A binder that lies across protein helices has to match a surface on which charged and nonpolar side chains stand close together. The target here, a CBF/NF-Y/archaeal histone domain-containing transcription factor from Opisthokonta, poses this problem to a nanobody of 117 residues. All structures and changes in binding described here are computed, and none has been checked by experiment.

Target sequence: MYHDNSPSPRNPSNIQEREMIPIKLTDRLLPIANISKIMKKPIPPSAKISKDAKEIMQKAGSEFIAIVTCVAKEICASENRKTIVGEDLIRAMESLGMPQYADLTRKYFVKYKEGLQHPRNRRN

Starting nanobody: QVQLQESGGGLVQAGGSLRLSCAASGSIKTFINMGWYRQAPGKQRELVAVIGRIFKTEADSVKGRFTISRDNAKNTVYLQMDSLRPEDTAVYYCNALIHRNETPQYWGQGTQVTVSS

In silico complex, binder last:
């Protein structure tokens, strides 16, 4: 009886090209080197990240920023403002069903704003 | 320039279904995202659903009842609306964000959805 279930050779570049329409150089993506640096932080130095894993994270991360920013722009415009602020992005995350990310981001944003009002390192 | 035309609105009883369509004059494969917003009388326009190349999601207020989808061959985005409630009564607008540098958001003219109790 035949039980050869060898997986097909994986070619991440070919899979992504088939599933994604080729997009011209004008379609801005986050730099792959910066994505790689972020991805490497939580793994052991001996572990590696495949090219296709880096590429899918680049594309997914770039699309995430675009979608959140698009929703934040509509919030900003509905309030007759022309400049997107951090609160608009946080509200966009809530509208998109990401309340845990929105809550975490709000906590960082409050601390960030406190740091701008009381810059400790500049005075010393 | 991109033109967006909504269709499929109308009057429906509570608990019923409608399917909205948004036909685009350009290839939606190249769009950054498309979505649906709604505006009820006296209220601000709010997000209903958004679809990109990789993600899609529906707003929490409609999740489980509404589903966004697209058909690239027809250059059309859909909003399937099930289990409709009177609170869903609004004008529904299609929106598209296309390429940066020349990137206005484009809006359709809207389609009325009225849900009677």
């Amino acid at each position: 009886m035949y039980h050869d279930n060898s997986p097909s050779p994986r070619n991440p570049s070919n899979i992504q090209e088939r599933e994604m329409i080729p997009i011209k150089l004008t379609d801005r993506l986050l730099p792959i080197a910066n994505i790689s640096k972020i991805m490497k932080k939580p793994i052991p130095p001996s572990a590696k990240i495949s090219k296709d894993a880096k590429e899918i994270m680049q594309k997914a991360g770039s699309e995430f920023i675009a979608i959140v920013t698009c929703v934040a722009k509509e919030i900003c415009a509905s309030e007759n403002r022309k400049t997107i602020v951090g609160e608009d992005l946080i509200r966009a995350m809530e509208s998109l069903g990401m309340p845990q990310y929105a809550d975490l981001t709000r906590k960082y944003f409050v601390k960030y704003k406190e740091g701008l009002q009381h810059p400790r390192n500049r005075r010393n | 320039q991109v033109q967006l035309q909504e269709s499929g609105g109308g009057l429906v009883q509570a608990g019923g279904s409608l399917r909205l369509s948004c036909a685009a004059s350009g290839s939606i494969k190249t769009f950054i995202n498309m979505g649906w917003y709604r505006q009820a009388p006296g209220k601000q326009r709010e997000l209903v659903a958004v679809i990109g190349r990789i993600f899609k999601t529906e707003a929490d207020s409609v999740k489980g009842r509404f589903t966004i989808s697209r058909d690239n061959a027809k250059n059309t985005v859909y909003l399937q609306m099930d289990s409709l409630r009177p609170e869903d009564t609004a004008v529904y607008y299609c929106n598209a964000l296309i390429h940066r540098n020349e990137t206005p958001q484009y809006w359709g003219q809207g389609t009325q959805v009225t849900v009677s109790s």

Residues are numbered sequentially along each chain, not by an antibody scheme. At the start, the binder's CDR2 residues R53, I54 and F55 hydrogen-bond through their backbone to target E63. Binder N33, L47, V50 and T57 cover a patch that includes target I67, V71 and L96, while binder R45 forms a salt bridge with target E74. Each variant is made from the best design so far and compared with it.

The first variant, F55->K/H99->M, is predicted to bind more weakly. F55 rests against target A60, E63, F64 and I67, whereas H99 in CDR3 only grazes target T26. The variant has no reliable modelled pose. A charge in the largely nonpolar surroundings of position 55 is a plausible cause, though the substitutions are not tested separately.

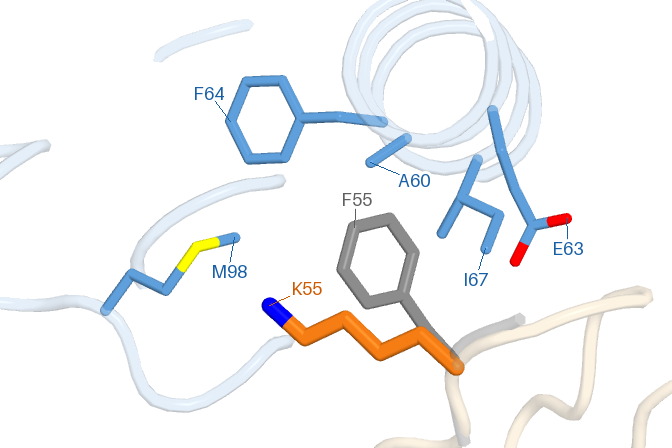
F55->K laid onto the earlier pose near target A60, E63, F64 and I67, with the old side chain gray, the new one orange and target residues blue. Only one of the repeated predictions is pictured each time, with dashes for its possible hydrogen bonds; the discussion ignores those that don't recur across predictions.

R53->S/Q105->L leaves predicted binding about unchanged. Serine gives up the arginine's packing on target M20 but hydrogen-bonds to target K59 and E63, keeping the backbone bond. In CDR3, leucine settles against target K73, which glutamine only brushed. The pose shifts, these exchanges seem to balance, and the starting design is retained.

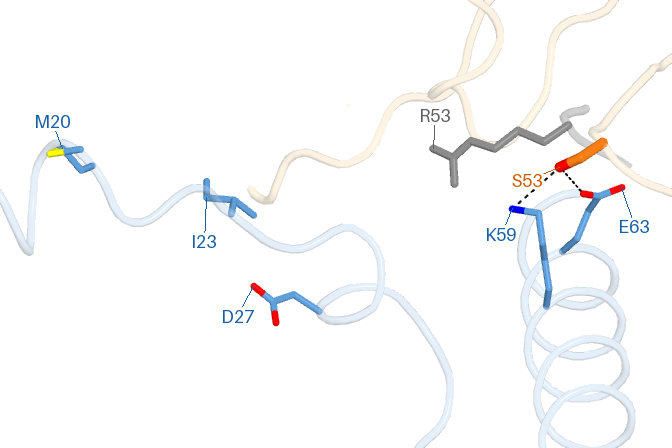
R53->S with target M20, K59 and E63.

With F55->Y/N95->D, predicted affinity falls. Tyrosine adds a hydroxyl to the ring beside target F64 and I67, and aspartate puts a charge at a CDR3 position lightly touching target C70. Either group could be costly to remove from water, but there is no dependable pose to show which matters.

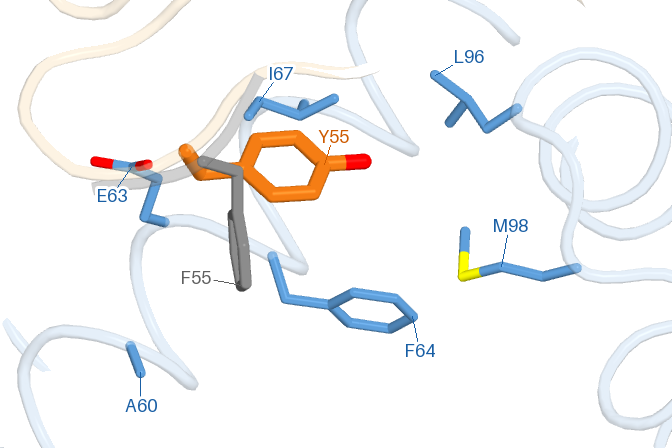
F55->Y superimposed on the earlier pose, near target F64, I67, L96 and M98.

The calculation disfavors G52->S/F55->D. Serine adds bulk where the CDR2 glycine skims target E63 and I67. Aspartate replaces aromatic packing with a negative charge near target E63, so repulsion may contribute, although the variant cannot be placed with confidence.

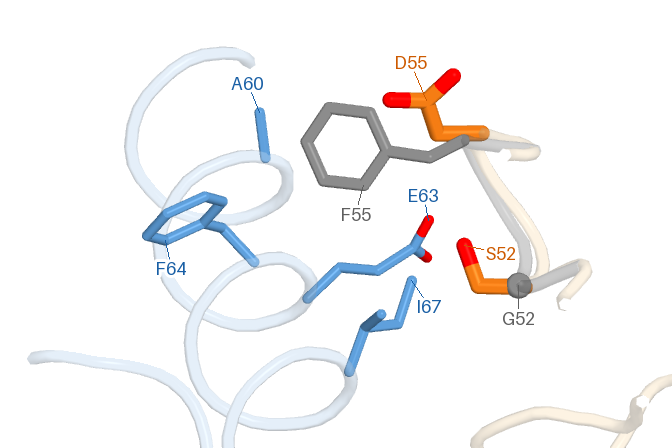
G52->S/F55->D on the earlier pose, with target A60, E63, F64 and I67.

A59->T on its own reduces predicted binding. This CDR2 alanine makes only a glancing contact with target S95. A branched side chain may fit poorly there, but the variant's pose is uncertain and the contacts do not explain the loss.

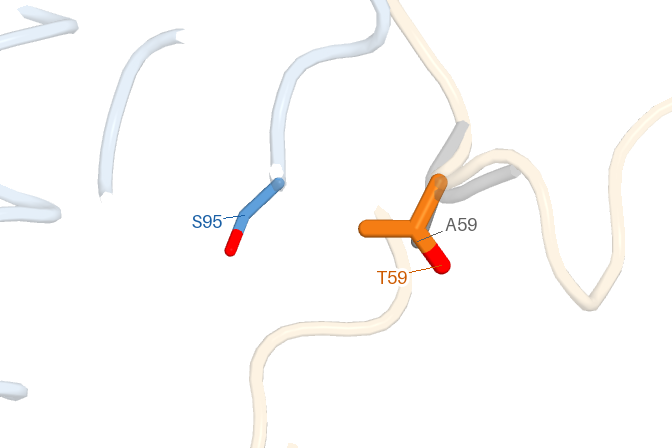
A59->T laid onto the earlier pose beside target S95.

N33->F/T57->F is predicted to bind more tightly. In CDR1, F33 keeps the asparagine's contact with target I67 and extends to C70. In CDR2, where threonine reached only target L96, F57 meets F64, I67, L96 and M98. The pose shifts, so that binder K63 hydrogen-bonds to the backbone of target G97 and binder F55 loses target F64. Fuller burial of the nonpolar patch probably explains the gain, though neither ring can be credited alone. Both are carried forward.

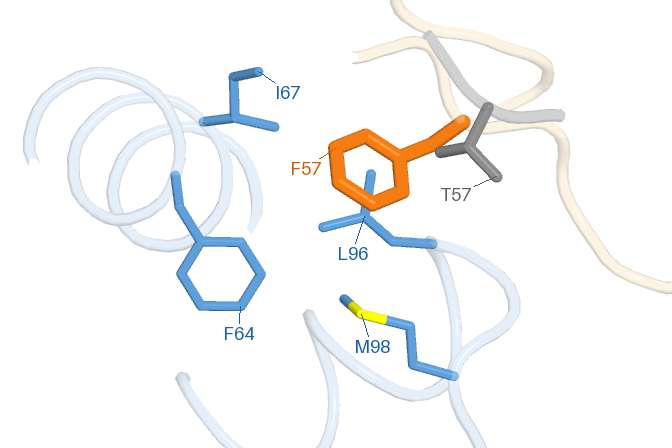
T57->F among target F64, I67, L96 and M98, with the old binder laid onto the new pose.

For G52->K/T103->H, predicted affinity falls sharply. G52 lies just within reach of target E63, and T103 in CDR3 has no lasting target contact. Lysine might seem a natural partner for the glutamate, yet no convincing pose emerges. Both variants that replace G52 are disfavored, hinting that the loop needs glycine's small size or flexibility, but each carries a second substitution.

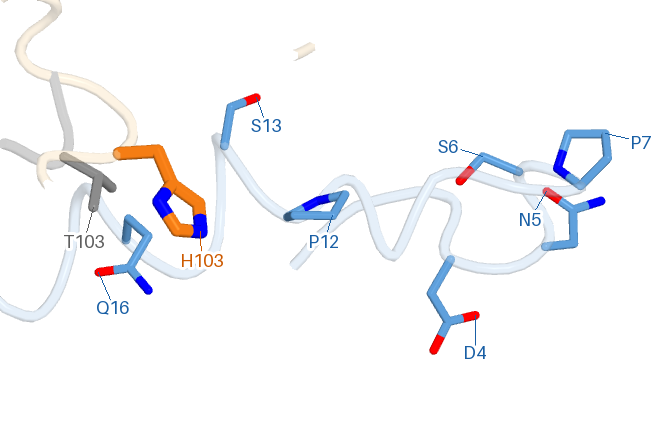
T103->H with target D4, N5, S6, P7, P12, S13 and Q16.

T103->G makes little difference to predicted binding. Neither residue holds a steady contact with the target, which is consistent with the result. A shift brings binder F33 against target A66 and binder I54 against target E63 without clear benefit, and the substitution is not kept.

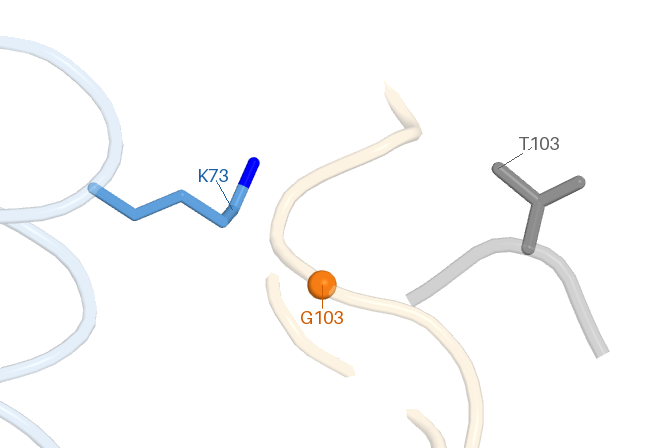
T103->G and target K73, with the old binder placed on the new pose.

I54->P/R100->K is strongly disfavored by the calculation. I54 lies against target K59 and A60 and bonds through its backbone to E63, while R100 in CDR3 now only brushes target M20 and R28. Proline has no amide hydrogen to donate and constrains the loop, so it is the likelier cause, although no trustworthy pose supports this inference.

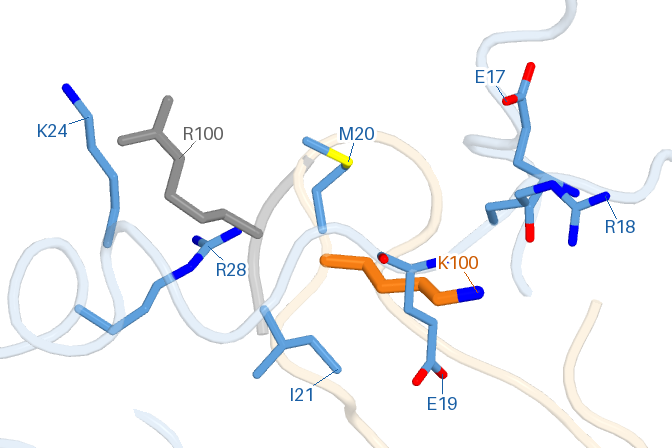
R100->K on the earlier pose, near target M20, K24 and R28.

Predicted affinity rises with F55->L. In the best design so far, the phenylalanine touches target A60 and E63. Leucine keeps the backbone bond and packing with E63 and exchanges A60 for F64, while the shifted pose separates binder Y37 from target E74. A smaller side chain that is still nonpolar may fit better now that binder F57 occupies the same patch. L55 is carried forward.

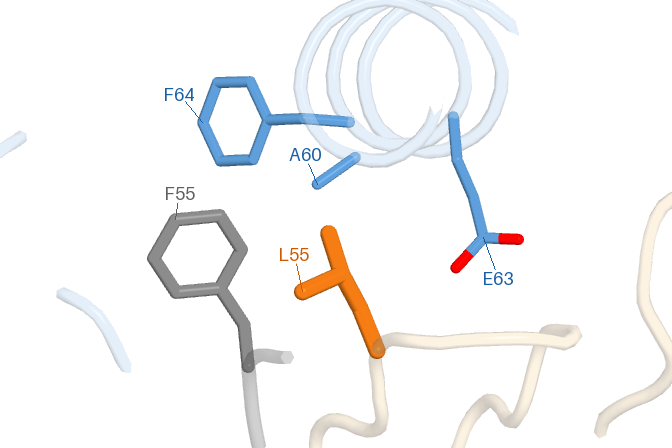
F55->L with target A60, E63 and F64.

After F31->I, predicted binding is essentially unchanged. This CDR1 position has no persistent target contact with either side chain. Binder F33 picks up target A66 as the pose adjusts, but the best design so far stands.

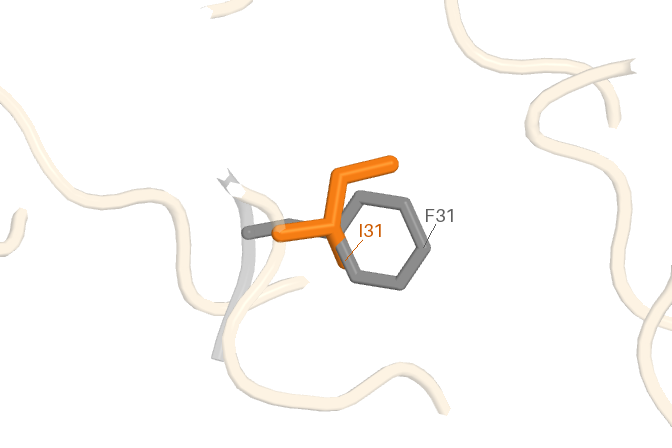
F31->I with the old binder laid onto the new pose and no target residue close enough to draw.

F31->I/R53->S is predicted to bind about as tightly as the best design so far. Position 31 stays out of contact, and serine retains the backbone bond to target E63 while adding a side-chain bond to it. Binder Y37 regains target E74, but binder V50 loses target L96. The backbone at position 53 appears to matter more than the arginine side chain. Neither substitution is kept.

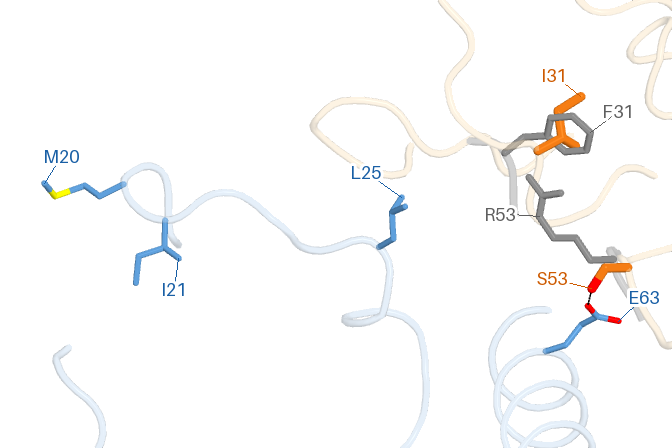
F31->I/R53->S with target M20, I21, L25 and E63.

I32->R/E58->Y improves predicted binding. In CDR1, I32 grazes target E63 and A66, and the arginine grazes target I23, R28 and A66. In CDR2, both glutamate and tyrosine sit at the fringe of target L96 and G97. As the pose moves, binder F33 gains packing on target A66 and binder K63 on target G97, while binder Q105 loses a hydrogen bond to target K73. The faint direct contacts do not explain the gain, which may come from this reseating. Both substitutions are carried forward.

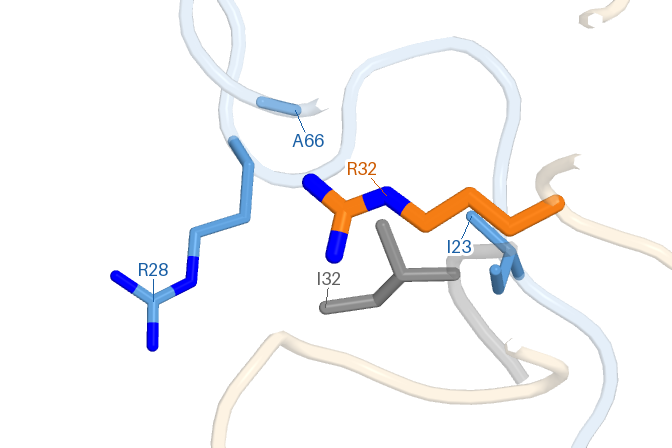
I32->R with target I23, R28 and A66.

S27->T/I54->E greatly reduces predicted binding. S27 in CDR1 has no stable target contact, which points to position 54 without isolating it. Glutamate there would replace nonpolar packing on target K59 and A60 and bring a like charge toward E63. The variant's binding geometry remains unresolved.

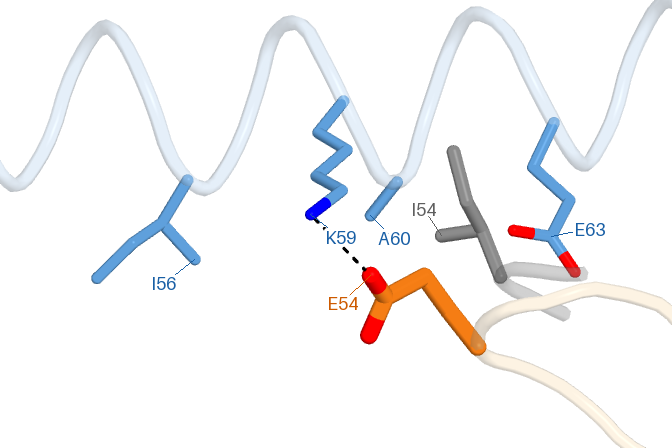
I54->E with target I56, K59, A60 and E63.

F57->Y is predicted to bind far more weakly. The phenylalanine sits among target F64, I67, L96 and M98, and adding just a hydroxyl leaves no reliable pose. These nonpolar side chains probably offer it neither room nor a good hydrogen-bond partner.

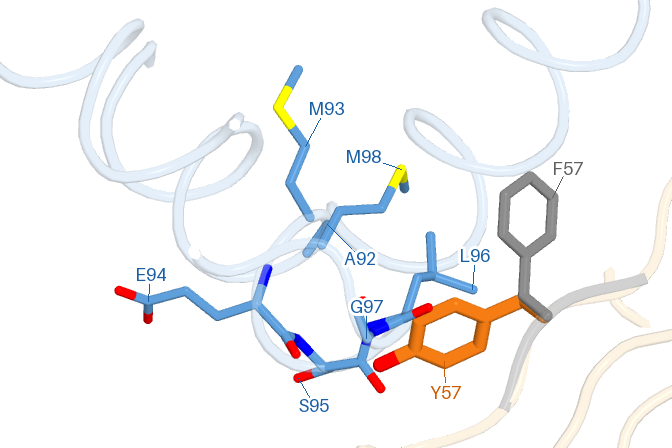
F57->Y laid onto the earlier pose, near target M93, L96 and M98.

The best design overall carries I32->R/N33->F/F55->L/T57->F/E58->Y. The calculation favors it strongly over the start, and its interface is modelled with moderate confidence.

Final nanobody: QVQLQESGGGLVQAGGSLRLSCAASGSIKTFRFMGWYRQAPGKQRELVAVIGRILKFYADSVKGRFTISRDNAKNTVYLQMDSLRPEDTAVYYCNALIHRNETPQYWGQGTQVTVSS

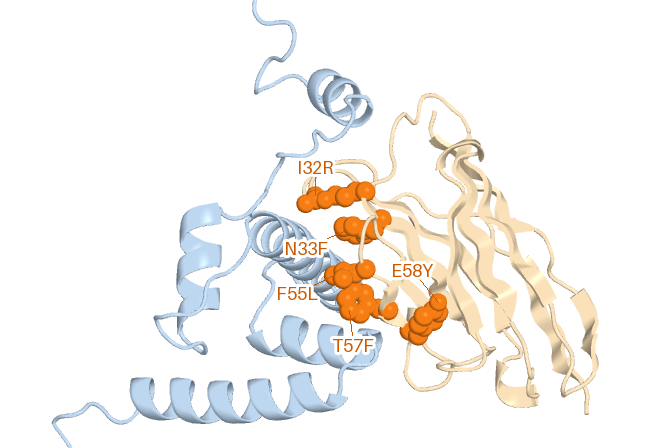
The final complex, with the target pale blue, the binder pale orange and side chains that differ from the start as orange spheres.

The predictions favor a binder that covers the target's nonpolar patch and holds the glutamates on either side. Binder F57 lies among target F64, I67, L96 and M98, and binder F33 spans target A66, I67 and C70, with binder L47 and V50 extending the cover. The backbone of binder residues 53 to 55 engages target E63, with isoleucine favored at 54 and leucine at 55. On the other side, binder R45 pairs with target E74, flanked by binder Y37 and W107. Binder R32 and Y58 are favored together at the rim, and positions 31, 53, 103 and 105 tolerate some change.

The calculations argue most directly against a hydroxyl on the ring at binder position 57 and against threonine at 59. Variants with paired substitutions also suggest avoiding charged or polar groups at 55, proline or glutamate at 54, and replacement of the glycine at 52.